# Mutating a nanobody against a KTSC domain-containing protein

The target, a KTSC domain-containing protein: MSIPEMVPVASSNVAEIGHDANTEVLFIRFNDGSLYTYKGVPVFEYEGLLSADSVGSYLHRNIKGNYPYERIG

The starting binder, a 124-residue nanobody: QVQLQESGGGLVQAGGSLRLSCAASGRTDSINSMGWFRQAPGKEREFVATVDLYTGKTVYADFVKGRFTLSRDNAKNMVYLQMNSLKPEDTAVYYCGASKHFHITTRLSDYNYWGQGTQVTVSS

The two are predicted to dock like this:
């Protein structure tokens, strides 16, 4: 699995985010160092994360319960 | 940080029921799940049940199936463990734990905050 460009974000929980538009996989690195993938995440969700007032809140409301996920690191 | 206070433990006969409560205070916006672990004398602390405070997803240990129900009241920062059909092997100190881990987890090492424990004793 190829990890896309990861973009740092200002968040109490999240260190950086990335998205592979071809595979629709969202990548989230949390501040504890863990790396998660979320499958089937369209690009508009990633754009929403990049523009969110709170990345953590966006993840809780729109991502956590809506897309299958896996810890890969 | 976060303080956790358990209540509801006690002595009960086999087949009986108890309801444990855990109140969270402090920086409760920093935790993502709350749950219960237990430790019998001479044994390791083991997972019982946990709930994701945002989604409501609940996970139970295999030995619990059908006997215990975990619920939450987010307005009060409370979780409850309803324990039914209790057996002598359920005798243990029950600890409330809270985790900052973003996704729900059953791993002891992923829990950041702990209460002091409440004793549950099930007599035959």
């Amino acid at each position: 699995m190829s990890i896309p460009e990861m973009v740092p974000v200002a968040s109490s929980n999240v260190a950086e985010i990335g998205h592979d538009a071809n595979t629709e996989v969202l990548f989230i690195r949390f501040n504890d160092g863990s790396l998660y993938t979320y499958k089937g995440v369209p690009v508009f969700e990633y754009e929403g994360l990049l523009s969110a007032d709170s990345v953590g809140s966006y993840l809780h409301r729109n991502i956590k319960g809506n897309y299958p996920y896996e810890r890969i690191g | 940080q976060v303080q956790l206070q358990e209540s509801g433990g006690g002595l009960v006969q086999a087949g009986g029921s108890l309801r444990l409560s855990c109140a969270a205070s402090g920086r409760t916006d920093s935790i993502n799940s709350m749950g219960w672990f237990r430790q019998a004398p001479g044994k390791e602390r083991e997972f019982v049940a946990t709930v994701d405070l945002y989604t409501g997803k609940t996970v139970y240990a295999d030995f619990v199936k059908g006997r215990f129900t975990l619920s939450r009241d987010n307005a009060k920062n409370m979780v409850y463990l309803q324990m039914n059909s209790l057996k002598p092997e359920d005798t243990a100190v029950y600890y409330c734990g809270a985790s900052k881990h973003f996704h729900i987890t059953t791993r002891l090492s992923d829990y950041n905050y702990w209460g002091q424990g409440t004793q549950v004793t099930v007599s035959s």

The site on the target comprised Phe30, Ser34, Tyr36, Tyr38, Tyr69 and Arg71 in strands, Leu59 and His60 in helical structure, and Asn13, Asp32, Lys64 and Gly65 in loops. All structures and binding effects described here came from computation rather than measurement. Residues are numbered sequentially along each chain, not by an antibody scheme. Every mutation was made in one of the binder's complementarity-determining regions (CDRs) and judged against the best design so far.

## Glycine in place of Arg107

With glycine in place of Arg107 in CDR3, the binder was expected to bind about as tightly as before. The starting design could not be placed reliably on the target, and Gly107 made no lasting contact. The arginine was kept.

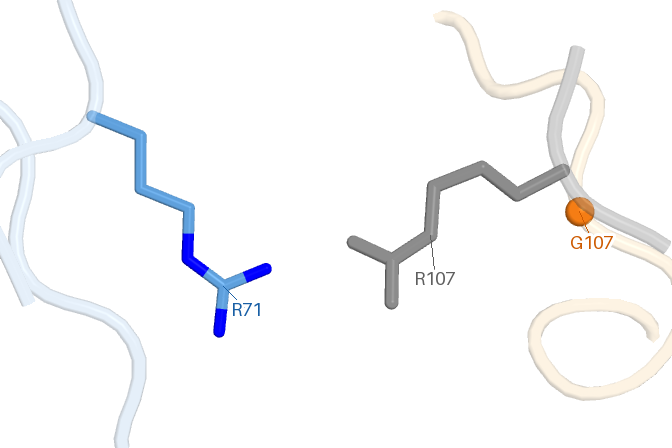
Glycine in place of Arg107 with target Arg71, showing the old side chain in gray, the new residue in orange and the target in blue. The close-ups each come from a single predicted structure, whose polar contacts are dashed; only those that persist from model to model count as bonds in the text.

## Serine in place of Phe102

With the starting design as the baseline, serine in place of Phe102 in CDR3 lowered predicted affinity. Neither design had a dependable binding mode, so the loss of a large hydrophobic ring was only a possible explanation.

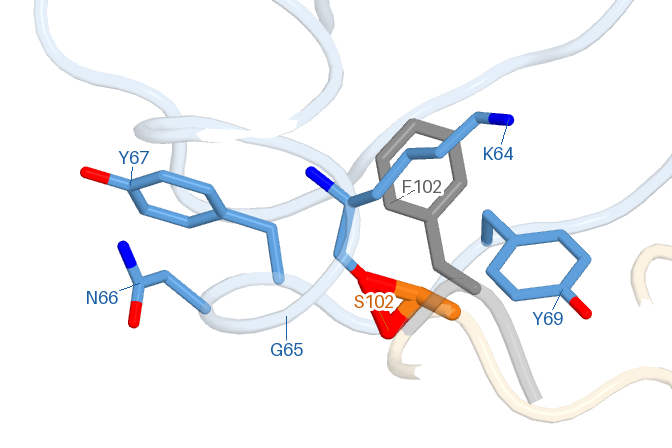
Serine in place of Phe102 with target Lys64, Gly65 and Tyr69, the old binder laid onto the new pose.

## Leucine in place of Phe102

After leucine replaced Phe102, the binder was predicted to hold the target more loosely. Its position remained uncertain, but since leucine is also hydrophobic, that property alone seemed insufficient here.

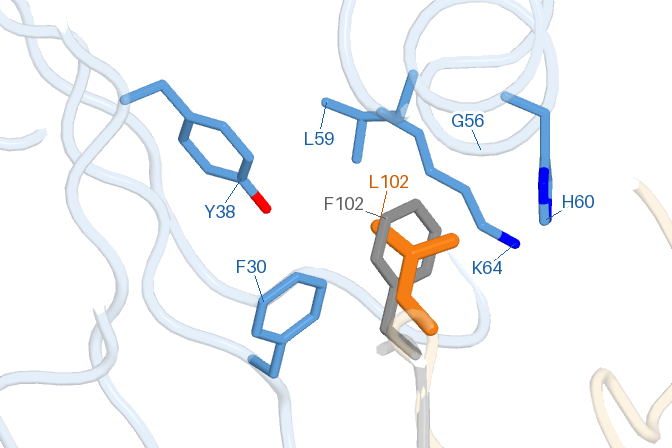
Leucine in place of Phe102 with target Phe30, Leu59, His60 and Lys64.

## Arginine in place of Phe102

With arginine in place of Phe102, the binder plausibly bound worse, according to the prediction. No trustworthy contacts explained this, although all three replacements had removed an aromatic ring. Phe102 stayed.

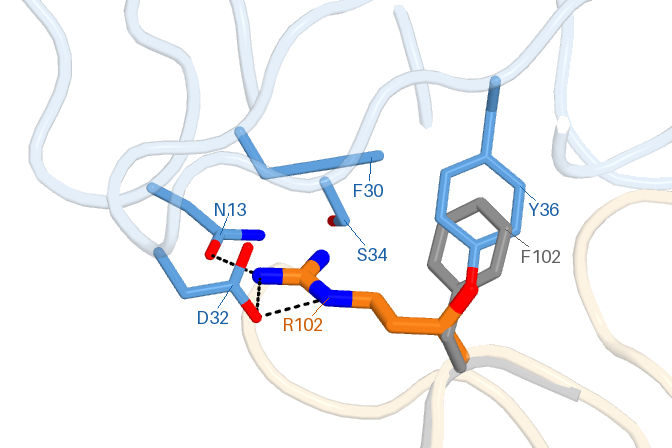
Arginine in place of Phe102 with target Phe30, Asp32 and Tyr36, the old binder laid onto the new pose.

## Threonine in place of His103

Taken on its own, threonine in place of His103 in CDR3 appeared to disfavor binding in the model. Threonine can form hydrogen bonds but lacks histidine's reach and flat ring. With the complex still ill-defined, no particular contact could be blamed, and His103 was retained.

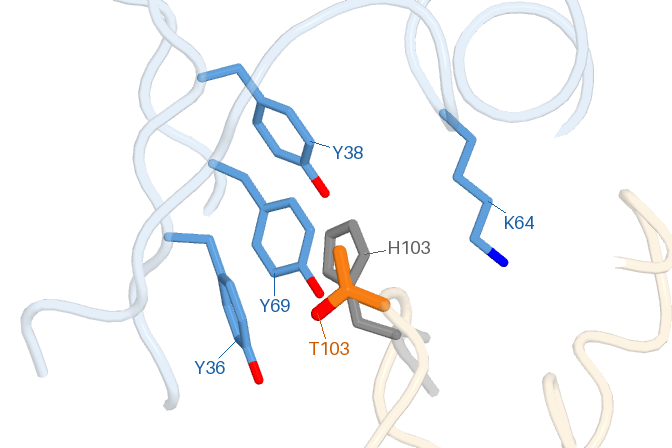
Threonine in place of His103 with target Tyr36, Tyr38 and Tyr69.

## Serine in place of Asp52

As for serine in place of Asp52 in CDR2, the binder ended up with weaker predicted binding. The mutation removed a negative charge, but neither model was secure enough to identify a partner for it. The starting design remained the best so far.

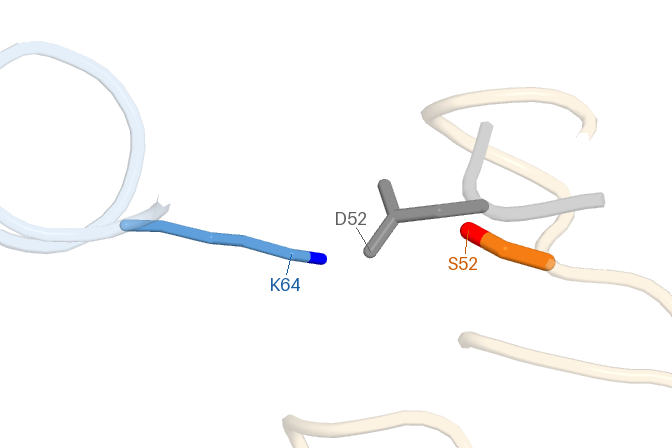
Serine in place of Asp52 with target Lys64.

## Glutamate in place of Asp110

With glutamate in place of Asp110 in CDR3, the binder was expected to bind more tightly. Where the interface had been uncertain, Glu110 now formed a salt bridge with target Arg71. Glutamate carries the same charge as aspartate on a side chain one carbon longer, so the extra reach probably made the difference. This variant became the best design so far.

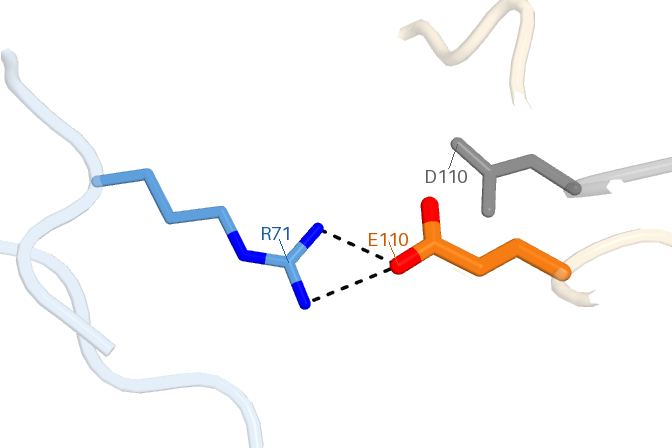
Glutamate in place of Asp110 with target Arg71.

## Asparagine in place of Asp52

Against this new baseline, asparagine in place of Asp52 sharply lowered predicted affinity. Asp52 had formed a salt bridge with target Lys64, whereas the variant could no longer be positioned with confidence. Asparagine nearly matches aspartate in shape but is neutral. Together with the serine result, this suggested that the charge mattered, and Asp52 was kept.

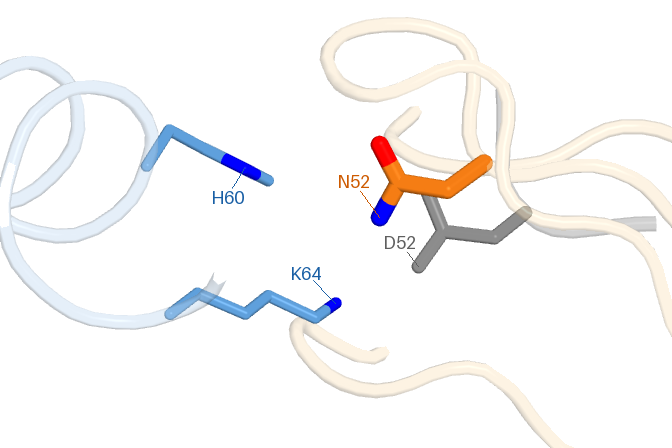
Asparagine in place of Asp52 with target His60 and Lys64.

## Aspartate in place of Asn32

After aspartate replaced Asn32 in CDR1, the binder was predicted to hold the target far more tightly. The aspartate preserved the asparagine's hydrogen bond to target His60 and added a salt bridge with target Lys64. Binder Tyr54 also came to rest against that lysine. A second carboxylate beside Lys64, gained with little change in shape, was the likely benefit. The mutation was carried forward.

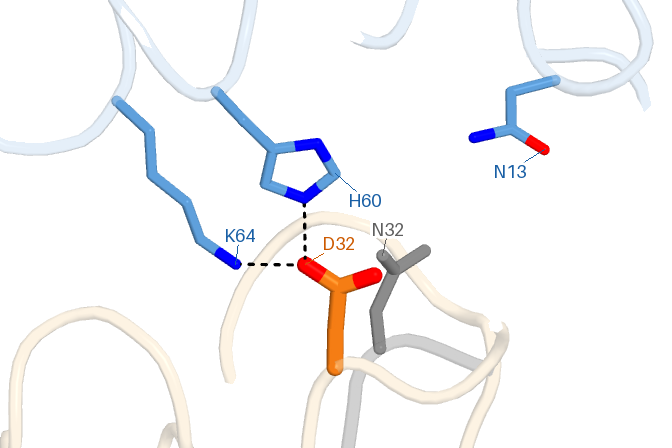
Aspartate in place of binder Asn32 with target Asn13, His60 and Lys64.

## Serine in place of Asp32

With serine in place of the binder's new Asp32, modelled binding was much worse. The hydrogen bond to target His60 and the salt bridge with Lys64 gave way to glancing contacts. Binder Tyr54 also lost its packing against Lys64, and binder His101 lost its hydrogen bonds to target Asp32 and Tyr36. A short, neutral side chain apparently failed to secure the wider interface, so the aspartate stayed.

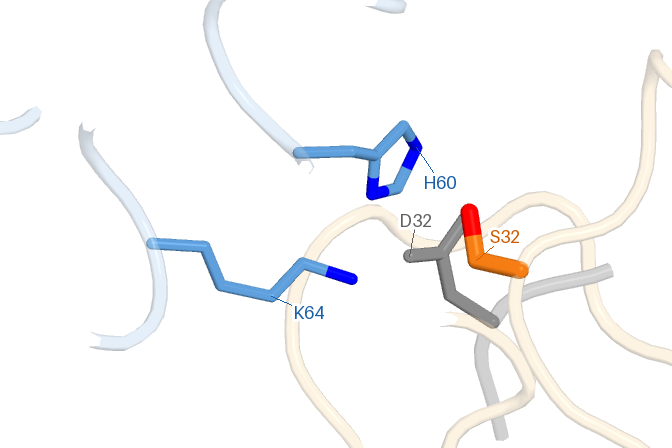
Serine in place of binder Asp32 with target His60 and Lys64.

## Phenylalanine in place of His101

Taken alone, phenylalanine in place of His101 in CDR3 strongly disfavored binding in the model. His101 had hydrogen-bonded to target Asp32 and Tyr36 while lying against the Tyr36 ring, but the variant had no well-defined binding mode. Phenylalanine is aromatic yet lacks histidine's ring nitrogens, which suggested that those hydrogen bonds were important. His101 was retained.

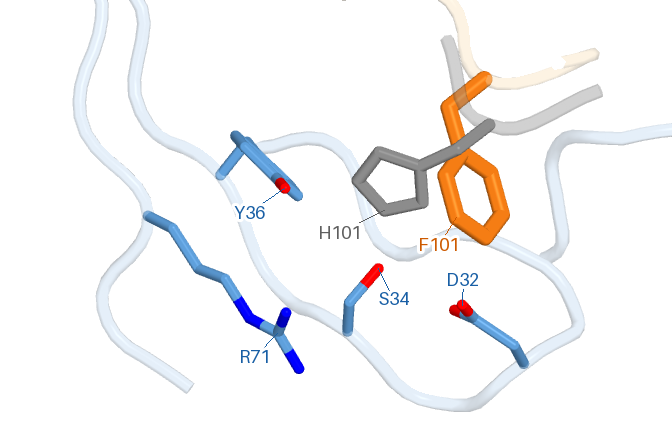
Phenylalanine in place of His101 with target Asp32, Ser34, Tyr36 and Arg71.

## Proline in place of Ile104

As for proline in place of Ile104 in CDR3, the binder ended up with better predicted binding. Both residues only grazed target Tyr69, so direct contact did not explain the gain. Elsewhere, binder Arg107 began to pack against target Arg71. Proline restricts the backbone and may have favored a useful loop shape. This variant became the best design so far.

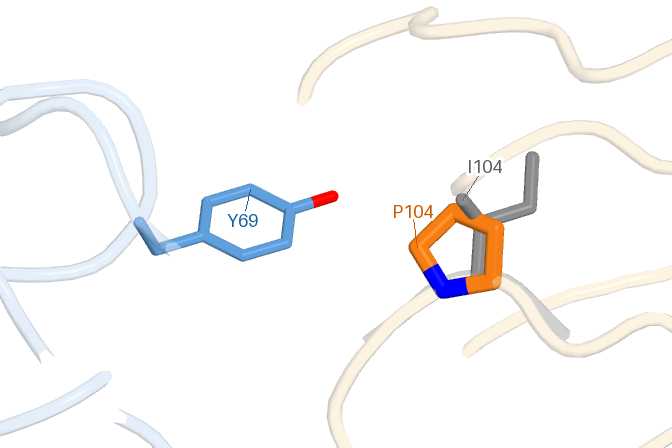
Proline in place of Ile104 with target Tyr69.

## Threonine in place of Arg107

With threonine in place of Arg107, the binder was expected to bind less tightly. Arg107 had lain against target Arg71 despite their shared positive charge, whereas threonine made no persistent contact. Arginines can stack, and here the packing seemed to outweigh the repulsion. The earlier glycine had been tested before this contact appeared, which might explain its neutral effect. Arg107 stayed.

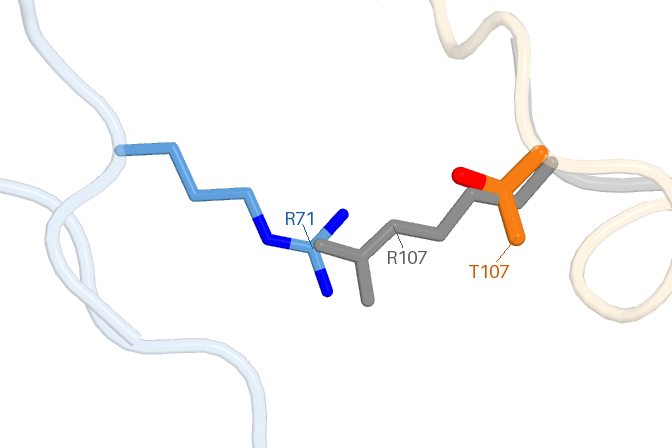
Threonine in place of Arg107 with target Arg71.

## Phenylalanine in place of His103

Relative to the best design so far, phenylalanine in place of His103 greatly lowered predicted affinity. His103 had nestled among target Tyr36, Tyr38 and Tyr69 and hydrogen-bonded to Tyr38, but the variant's placement was unreliable. Since threonine had also fared worse, the position seemed to need a ring and a polar group together. The histidine was kept.

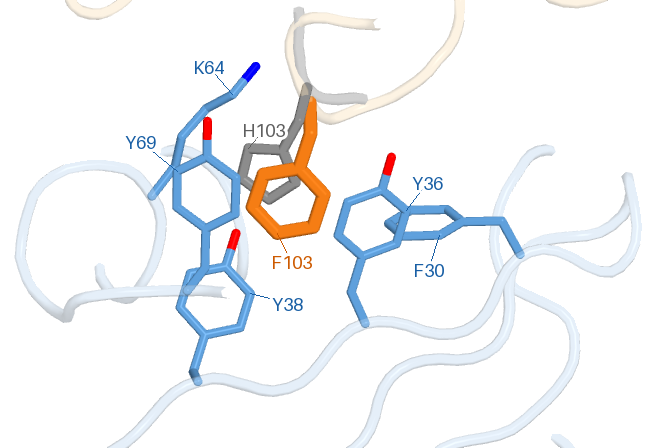
Phenylalanine in place of His103 with target Tyr36, Tyr38 and Tyr69.

## Glutamate in place of Lys57

After glutamate replaced Lys57 in CDR2, the binder was predicted to grip the target more tightly. Both side chains hydrogen-bonded to target Tyr69, but glutamate also packed against it. The closer fit may have helped, as may the reversal of charge opposite a site containing Lys64 and Arg71, although no salt bridge formed. The mutation was carried forward.

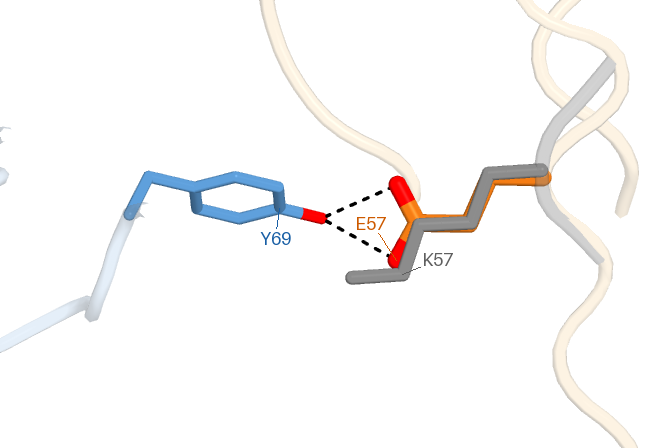
Glutamate in place of Lys57 with target Tyr69.

## Leucine in place of Phe102, with Glu57 present

With leucine in place of Phe102 in this background, computed binding was far worse. Phe102 had packed against target Phe30, Leu59, His60 and Lys64, and its backbone had hydrogen-bonded to Lys64. Leucine preserved all of these contacts except the one with His60. The broader aromatic ring probably filled this pocket better, consistent with the earlier leucine, serine and arginine results. Phe102 was retained.

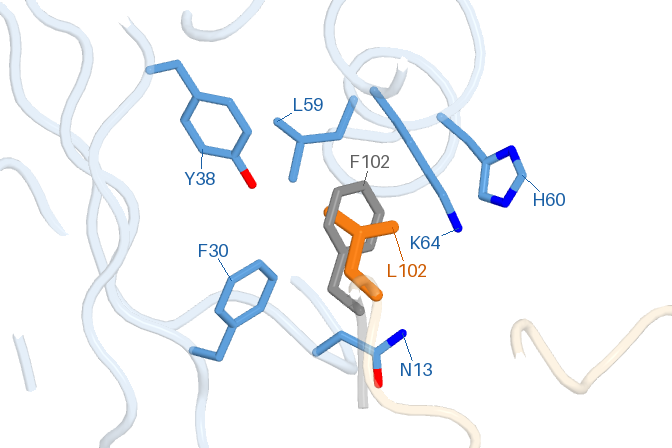
Leucine in place of Phe102 with target Phe30, Leu59, His60 and Lys64.

## The resulting design

The best design overall had this sequence: QVQLQESGGGLVQAGGSLRLSCAASGRTDSIDSMGWFRQAPGKEREFVATVDLYTGETVYADFVKGRFTLSRDNAKNMVYLQMNSLKPEDTAVYYCGASKHFHPTTRLSEYNYWGQGTQVTVSS

It carried aspartate in place of Asn32, glutamate in place of Lys57, proline in place of Ile104 and glutamate in place of Asp110. Its predicted binding was far better than that of the start, and its interface was modelled with confidence.

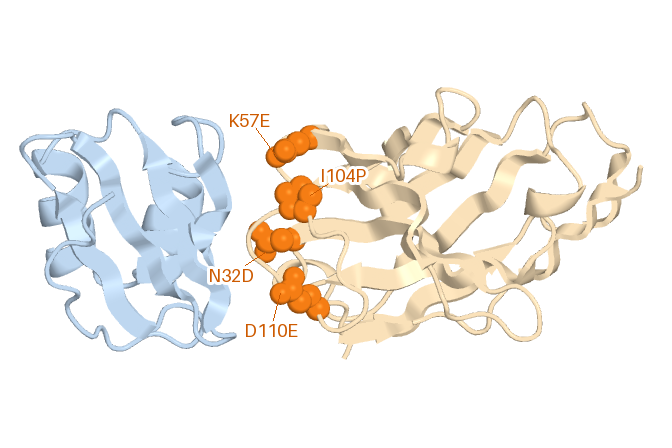
The whole final complex, with the target in pale blue, the binder in pale orange and the side chains that differ from the start as orange spheres.

## What the target wants from a binder

The predictions favored a core of three rings in the binder's CDR3. Phe102 filled the pocket formed by target Phe30, Leu59, His60 and Lys64. His101 and His103 combined packing with hydrogen bonding, the first at target Asp32 and Tyr36, the second among the target's tyrosines.

Around this core, they favored acidic binder residues: aspartates at 32 and 52 for target Lys64, Glu110 for target Arg71, and Glu57 against target Tyr69. Glu110 was preferred even though it lay close to the like-charged target Asp32. Binder Arg107 packed against target Arg71, and Pro104 perhaps helped shape the loop. Binder Tyr54 and Thr55, neither of which was varied, finished against target His60 and Lys64, respectively.

The changes to avoid, by these predictions, were removing the charge at binder position 32 or 52, giving up the aromatic ring at 102, shortening Arg107 once it had a partner, and replacing His101 or His103 with a ring unable to form their hydrogen bonds.